Engineer: The target is a DUF5081 family protein from Macrococcus: MVARIDYYTYEELKLLADSDIPLVHFEFNQPNDVKDALIALIEKGLMNEDITFTNTGYEVATLIKEYCMTTGNVRIGDIHYSPCIQLQDRYFMLSRFEENKFQIRIVSNQTLFASLLDQYPILLRQEDANDFDFKSLDNEALDFINEAGIESVTNAVEIEIYHHSLNRAHRIYQLFEQNDMLYLYDGADDSLQQIHIGVINTFITESINIEVKGAIKHV

The starting design is a 65-residue minibinder: MSKYKDYTLEELDEKYDEAVEAVFFMLEAIYESGTGTIEDLKENLKEFREIKDESNKKIIEKQES

Structure prediction before any mutation:
């Protein structure tokens, strides 16, 4: 059942979860923003005026807390996802629409992949004869990125991966095109590789148990 | 300008699911049977986006009323 299509501010999400939200990089604002979030939750019928949850509020808070307890979280740009613990073949999808508007849904793997393809055109990149599987580049390529900054590239997206259970938890990558070449920058190793888009699409489709043939997959 | 302006949220949910199915039909047409094009896929993604945008707009309107 597609039960709720609501949006929340970050402050509302934190109040509902009573915790930080995985891979969302916001700082909690001044107390007035908390008061505004409480008022908004009351107006949405999720809290009573005595700052207790309504029955609906408890159900929504439970949903968001379940998301916060998942392992294997991935963020691609403004879309965050992780597998649902209790629902096979279902995924939490937390999406940022504006500076401070979020929607969390439980979606099928197909809906999740369609959302990524819609939002990140780099995932539709056709294979180029100049693309390679994992070609490490020398310091000149790193200097080019550092000197030009991310704003000088076309089609860039950040990919962030967190495995709560692995202790080594956290990797951040920049996927981008520059001069018709596709690059993956690994922030943890300070390394740059030229890659085929199929490497990225295989990661995504494997992470959400989706089989797609052909040029989307490497090989 | 949205052709979905008069749809209810419930109707938009149905259209959203249909748009996802159309995206995957086109992925199959491109990569399994060779009968589709990337331009066709982009058109299906554009339709998906229009439904998504109207749905989000109506959620905002409902919460502000």
């Amino acid at each position: 059942m597609v039960a709720r299509i609501d949006y929340y501010t970050y402050e509302e999400l934190k109040l509902l979860a009573d915790s930080d939200i995985p891979l969302v990089h916001f700082e909690f604002n001044q107390p007035n923003d908390v008061k505004d979030a409480l008022i908004a939750l009351i107006e949405k019928g999720l809290m009573n005026e005595d700052i207790t949850f309504t029955n609906t509020g408890y159900e929504v808070a439970t949903l968001i807390k379940e998301y916060c307890m998942t392992t294997g979280n991935v963020r691609i740009g403004d879309i965050h996802y992780s597998p649902c613990i209790q629902l096979q073949d279902r995924y939490f999808m937390l999406s940022r629409f504006e500076e401070n508007k979020f929607q969390i849904r439980i979606v099928s793997n197909q809906t999740l992949f369609a959302s990524l393809l819609d939002q990140y055109p780099i995932l539709l990149r056709q294979e180029d004869a100049n693309d390679f599987d994992f070609k490490s580049l020398d310091n000149e390529a790193l200097d080019f990125i550092n000197e030009a900054g991310i704003e000088s590239v076309t089609n860039a997206v950040e990919i962030e991966i967190y495995h709560h259970s692995l202790n080594r938890a956290h990797r951040i990558y920049q996927l981008f095109e520059q001069n018709d070449m596709l690059y993956l920058y690994d922030g943890a190793d300070d390394s740059l590789q030229q890659i085929h888009i199929g490497v990225i699409n295989t990661f995504i489709t494997e992470s959400i148990n989706i089989e797609v043939k052909g040029a989307i997959k490497h090989v | 300008m949205s052709k979905y302006k008069d749809y209810t949220l419930e109707e938009l949910d149905e259209k959203y699911d249909e748009a996802v199915e159309a995206v995957f039909f086109m992925l199959e047409a491109i990569y399994e049977s060779g009968t589709g094009t990337i331009e066709d896929l982009k058109e299906n993604l554009k339709e998906f986006r229009e439904i998504k945008d109207e749905s989000n707009k109506k959620i905002i309107e409902k919460q502000e009323s």

How does it sit?

Analyst: Every structure and binding verdict here is computed, not measured. The binder lays two helices against the target. On the first, Tyr16, Val20, Phe24 and Leu27 follow a target helix from Gln110 to Leu117, while Tyr31 and Glu32 meet the target loop from Lys213 to Ile216.

On the second, Ile38 and Lys42 rest against target Gln126 and Leu124. Binder Leu45 and Phe48 cover the target helix around Asp118, which forms salt bridges with binder Arg49 and Lys52. Farther along, binder Asn56 meets target Phe97, and the helix ends beside the target's N-terminal loop.

Engineer: Taking that design as the reference, is binding gained or reduced with Asp13 to Glu plus Lys42 to Gln?

Analyst: Greatly reduced, in the prediction, so the reference stands. Asp13 only grazes target Val2, while Lys42 lies against target Leu124. The mutant has no reliable pose, so its contacts cannot tell us which mutation is responsible.

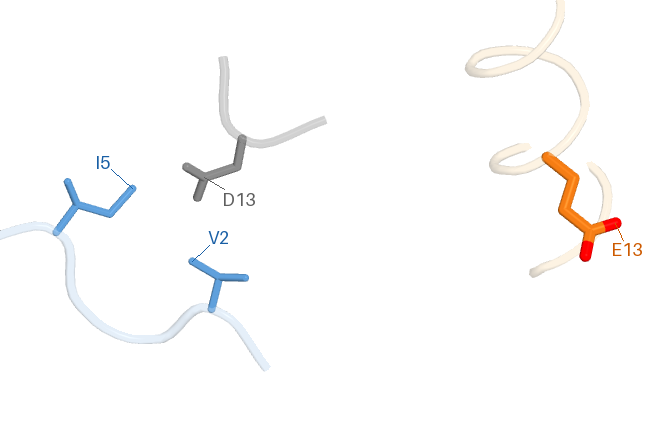
Asp13 to Glu, overlaid on the earlier pose, with the old side chain gray, the new one orange, and target Val2 and Ile5 blue. These views use one predicted model apiece and draw its polar contacts as dashes; some don't hold up in repeat predictions, and the text doesn't count them.

Engineer: Is Tyr16 to Phe something I'd regret ordering?

Analyst: No, it improves predicted binding, and this mutant becomes the reference. Both rings rest on target Thr111, so the contacts don't explain the gain. Phenylalanine lacks tyrosine's hydroxyl, which may be costly to shield from water here.

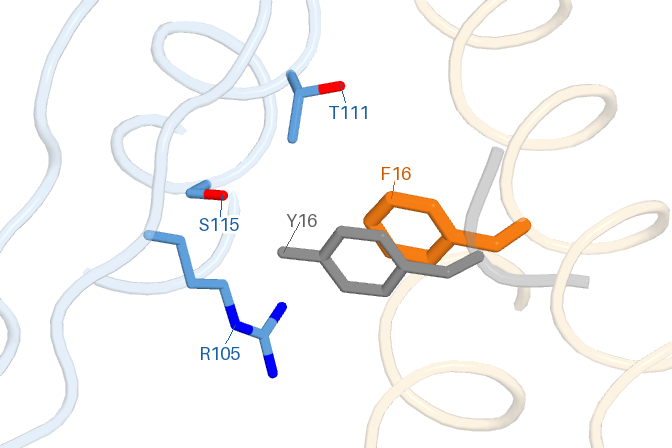
Tyr16 to Phe, with target Arg105, Thr111 and Ser115.

Engineer: Does Asn56 to Met improve the fit to the target?

Analyst: No, modelled binding is about unchanged, and Asn56 stays. In the current reference it hydrogen-bonds to target Arg105. Methionine instead lies against target Phe97, and binder Gln63 picks up target Tyr7. The new packing may roughly repay the lost bond.

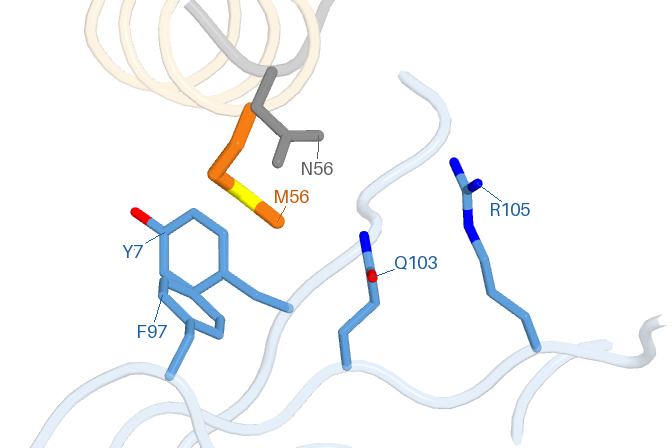
Asn56 to Met, with target Tyr7, Phe97, Gln103 and Arg105.

Engineer: Should Phe24 to His with Gln63 to Val be considered a downgrade?

Analyst: No, it is predicted to be a lateral move, and neither is kept. Phe24 touches target Gln110, Phe113 and Ile210, and histidine gives up only Phe113. At position 63, valine loses target Ile5 and just brushes target Lys44. Binder Val23 gains target Ala114, perhaps compensating.

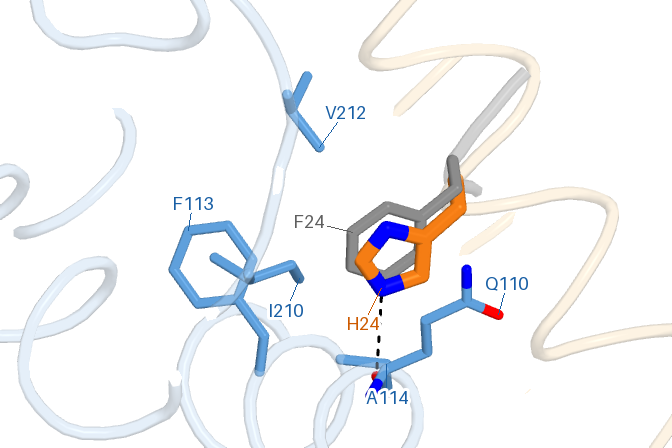
Phe24 to His, with target Gln110, Phe113, Ala114 and Ile210.

Engineer: Would you anticipate weaker binding from Phe16 to Ile plus Tyr31 to Arg?

Analyst: No, comparable binding is expected, and the reference holds. Isoleucine loses the ring's contact with target Thr111. Tyr31 leans on target Ala215 and Ile216, whereas arginine meets target Val212 and Lys213, hydrogen-bonding to the latter's backbone. The pose also shifts, and binder Gln63 engages target Asp6 and the Tyr7 backbone, so gains and losses may cancel.

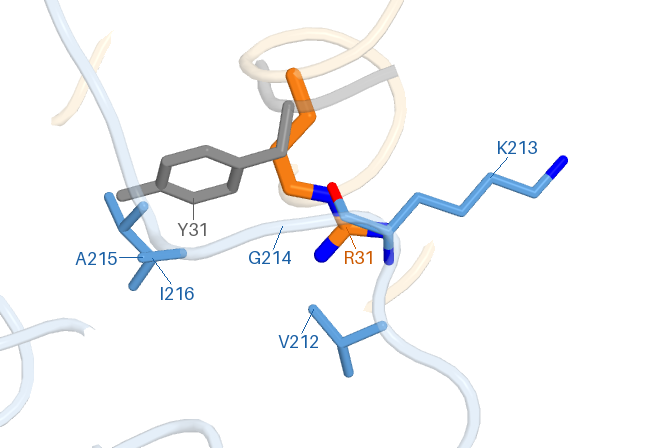
Tyr31 to Arg, with the target loop from Val212 to Ile216.

Engineer: Is binding gained or reduced with Phe24 to Asn alone?

Analyst: Neither; the prediction is about level, so Phe24 remains. The small amide keeps target Gln110 but loses Phe113 and Ile210. Meanwhile, binder Val23 meets target Ala114 and binder Leu41 meets target Leu124, suggesting that other side chains can make up for the ring.

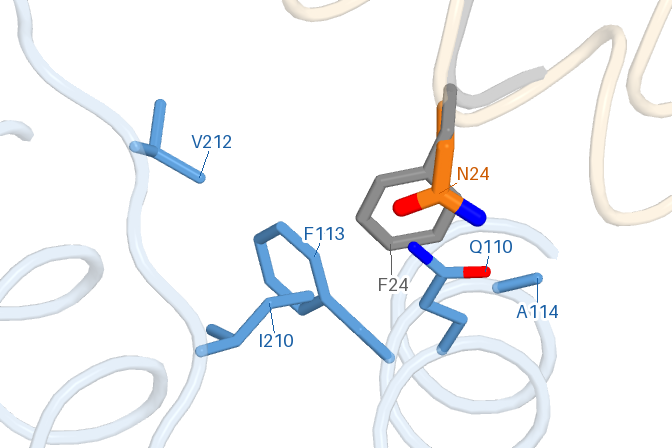
Phe24 to Asn, with target Gln110, Phe113, Ala114 and Ile210.

Engineer: Would I regret ordering Phe16 to Met, binding-wise?

Analyst: Not really; computed binding is much the same, though we keep Phe16. Methionine has no lasting contact with target Thr111 or its neighbours, while binder Ile59 gains target Tyr7. The earlier improvement may therefore owe more to removing tyrosine's hydroxyl than to ring packing.

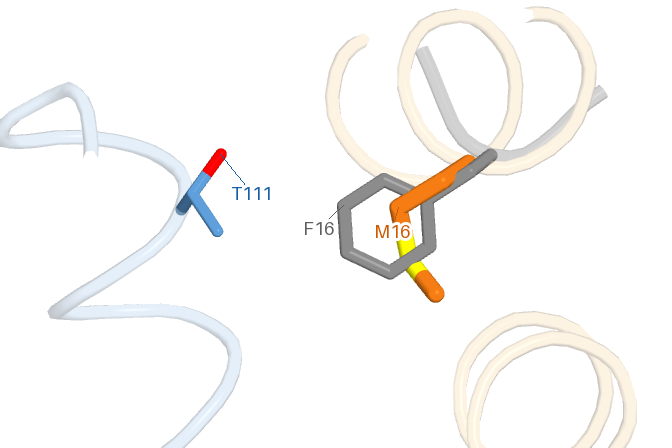
Phe16 to Met, with target Thr111.

Engineer: Does Leu27 to Gln improve complementarity?

Analyst: No, predicted binding worsens, so leucine stays. It sits against target Phe113 and Leu117, which glutamine only skims, and binder Tyr31 also loses target Ile216. A polar amide probably suits this hydrophobic patch poorly.

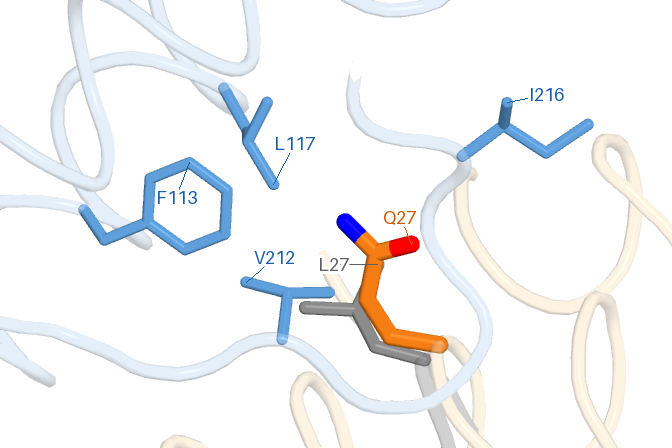
Leu27 to Gln, with target Phe113, Leu117, Val212 and Ile216.

Engineer: I'd like to know whether Phe24 to Thr with Leu41 to Tyr counts as a downgrade.

Analyst: Yes, a large predicted downgrade, and both are dropped. In the reference, Phe24 covers target Gln110, Phe113 and Ile210, and Leu41 scarcely reaches target Leu124. The mutant cannot be placed with confidence. Other replacements at 24 are tolerated, which casts suspicion on the bulky tyrosine, but threonine is also a poor helix former, and neither is isolated.

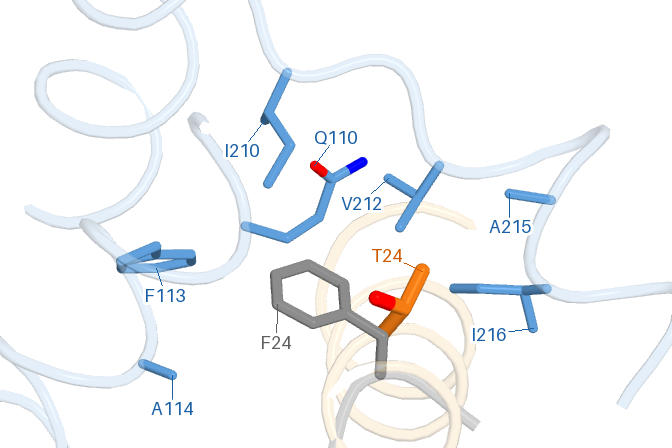
Phe24 to Thr, with target residues including Gln110, Phe113 and Ile210.

Engineer: Would one expect Glu32 to Tyr plus Asn56 to Val to bind less well?

Analyst: No, similar binding is predicted, and the reference is unchanged. Tyrosine rests on target Lys213 as glutamate does. Valine trades the hydrogen bond to target Arg105 for packing against target Ile5. Binder Leu41 and Ile59 gain target Leu124 and Val2, respectively, while binder Val20 loses target Thr111.

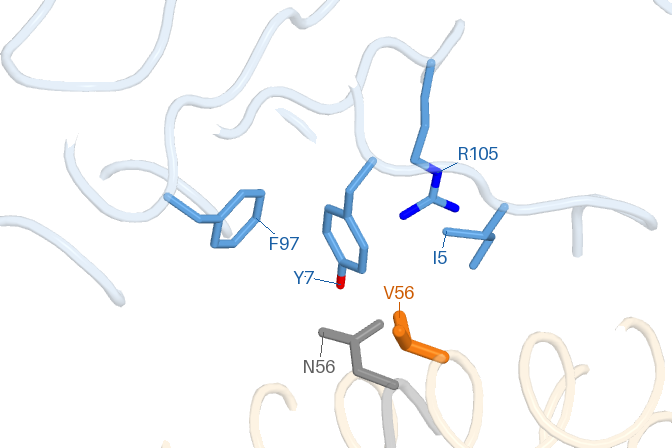
Asn56 to Val, with target Ile5, Tyr7, Phe97 and Arg105.

Engineer: Do we gain or lose binding with Arg49 to Gln?

Analyst: We lose it in part, by the prediction, so Arg49 is retained. Arginine forms a salt bridge with target Asp118 and hydrogen-bonds to its backbone. Neutral glutamine still touches that residue but makes neither interaction, which likely explains the drop, despite binder Tyr31 gaining target Gly214.

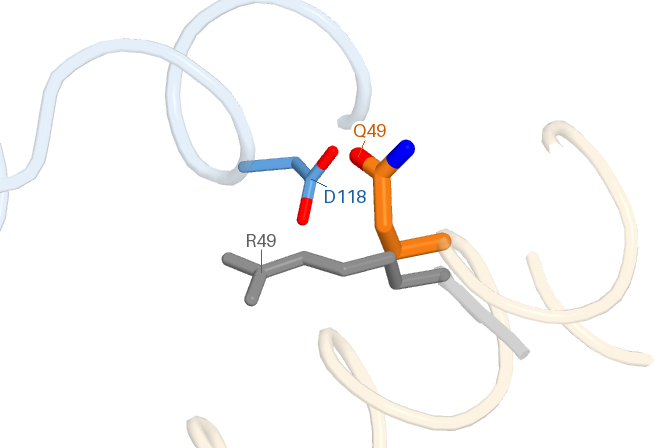
Arg49 to Gln, with target Asp118.

Engineer: Is Leu45 to Phe an order I'd regret?

Analyst: Probably; modelled binding gets far worse, and it is set aside. Leu45 nestles among target Leu117, Asp118 and Leu124, and phenylalanine exchanges Leu124 for Ala114. Binder Tyr31 and Leu41 pick up target Leu124, but binder Leu27, Ile38 and Lys42 lose target Phe113, Gln126 and Leu124, respectively. The larger ring seems to disturb how both helices sit.

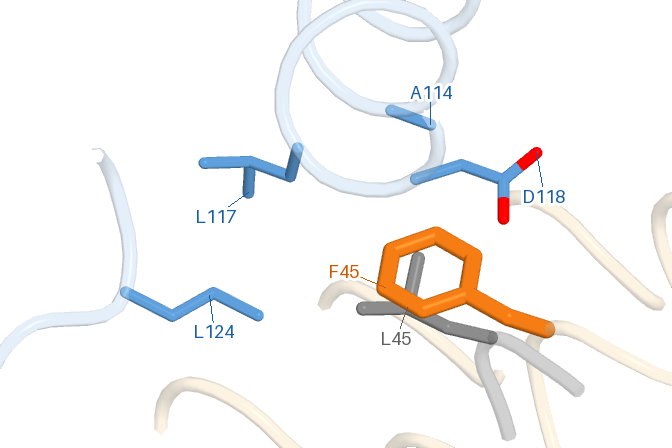
Leu45 to Phe, with target Ala114, Leu117, Asp118 and Leu124.

Engineer: Does Leu27 to Val with Leu45 to Glu make the surfaces match better?

Analyst: No, predicted binding is much poorer, and both leucines stay. They share target Leu117 in the reference, but no trustworthy pose emerges for the mutant. Valine may fall short of target Phe113, and glutamate would bring negative charge near target Asp118. Their effects cannot be separated.

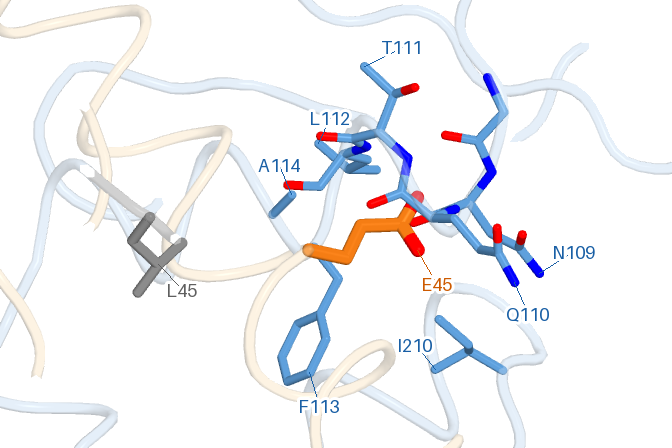
Leu45 to Glu, overlaid on the earlier pose, with target Ser108 through Ala114 and Ile210.

Engineer: Should I regard Glu32 to Leu as a step down?

Analyst: No, it is a sideways step in the prediction and isn't carried forward. Both side chains lie against target Lys213. As with tyrosine, this suggests that position 32 doesn't need a negative charge.

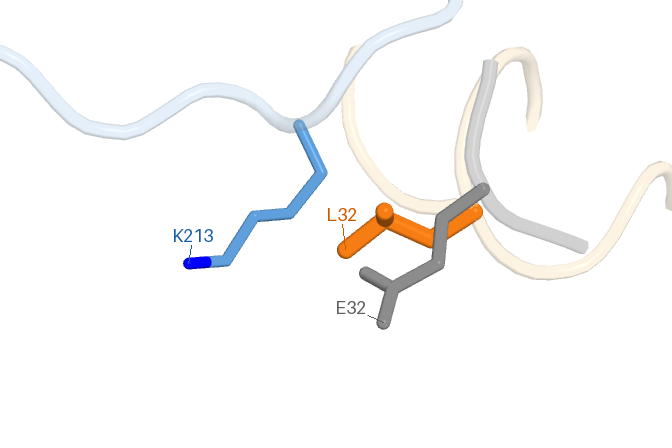
Glu32 to Leu, with target Lys213.

Engineer: Would you anticipate the Ile38 to Ser mutant binding less well?

Analyst: Yes, weaker binding is expected, so the reference stands. Isoleucine rests against target Gln126, which serine hardly reaches. Binder Tyr31 also loses target Ile216, and binder Lys42 loses target Leu124. Serine may be too short to support this end of the interface.

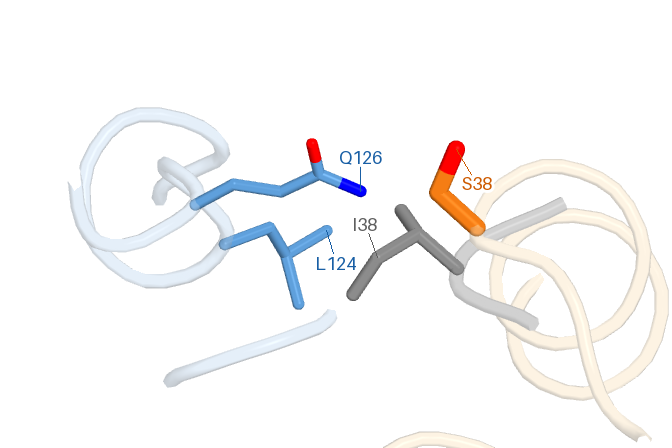
Ile38 to Ser, with target Leu124 and Gln126.

Engineer: Is binding gained or reduced with Leu45 to Met?

Analyst: Sharply reduced, as modelled, so Leu45 stays. Methionine keeps target Leu117 and Asp118, but both it and binder Lys42 lose target Leu124, as in the phenylalanine mutant. Hydrophobicity alone appears insufficient, and leucine's compact, branched shape probably matters.

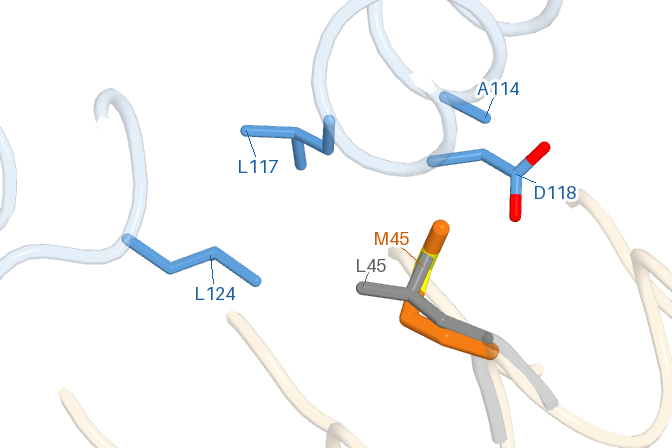
Leu45 to Met, with target Ala114, Leu117, Asp118 and Leu124.

Engineer: Would I regret ordering Ile38 to Lys together with Asn56 to Asp?

Analyst: No, predicted binding improves, and this mutant becomes the reference. Where isoleucine touches target Gln126, lysine lies along target Leu124 and hydrogen-bonds to the backbone of Leu124 and Arg125. Aspartate turns the hydrogen bond with target Arg105 into a salt bridge and touches target Ile5.

Binder Leu41, Leu45 and Ile60 gain target Leu124, Ala114 and Ile5, respectively, although binder Val20 loses target Thr111 and binder Lys52 loses its salt bridge to target Asp118. An amine suits backbone carbonyls and a carboxylate suits arginine, but neither mutation can be credited alone.

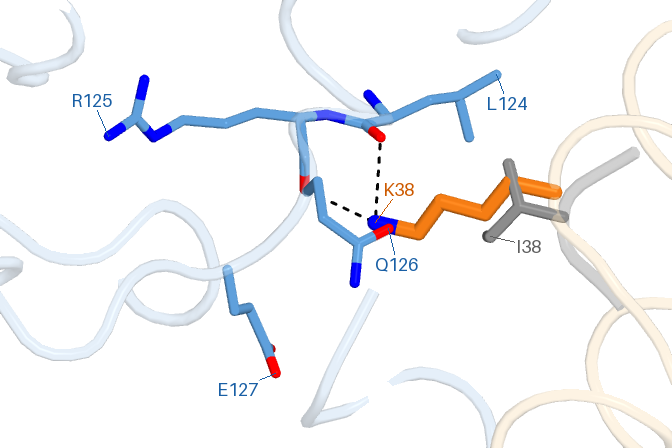
Ile38 to Lys, with target Leu124, Arg125, Gln126 and Glu127.

Engineer: Which design is best overall?

Analyst: The one carrying Tyr16 to Phe, Ile38 to Lys and Asn56 to Asp. It is predicted to bind better than the start, with a confidently modelled interface. Its sequence is: MSKYKDYTLEELDEKFDEAVEAVFFMLEAIYESGTGTKEDLKENLKEFREIKDESDKKIIEKQES

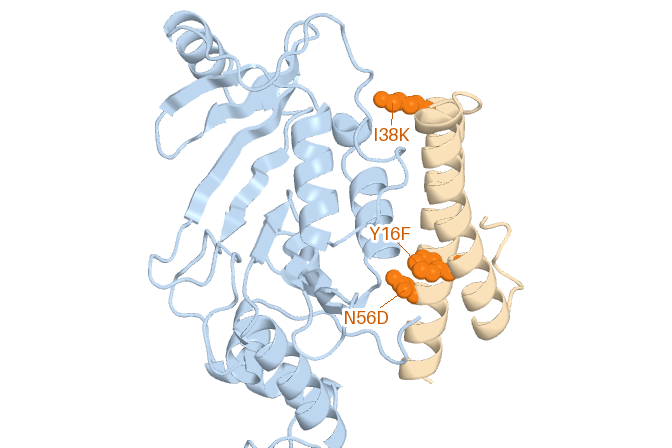
The final complex, with the target pale blue, the binder pale orange, and side chains that differ from the start as orange spheres.

Engineer: What does this target want from a binder?

Analyst: The predictions favor leucines at binder positions 27 and 45, against the hydrophobic surface around target Phe113 and Leu117, with arginine at 49 pairing with target Asp118. They also favor a nonpolar side chain at binder position 16 and, as a pair, lysine at 38 reaching the target's Leu124 loop and aspartate at 56 facing target Arg105.

Binder position 32 is permissive, and 24 accepts histidine or asparagine despite its well-packed ring, so contact alone is a poor guide to importance. The predictions argue against glutamine at 27 or 49, shortening 38 to serine, and especially replacing Leu45, even with phenylalanine or methionine. They also disfavor Glu13 with Gln42 and Thr24 with Tyr41 on the binder, though the culprit in each pair is unresolved.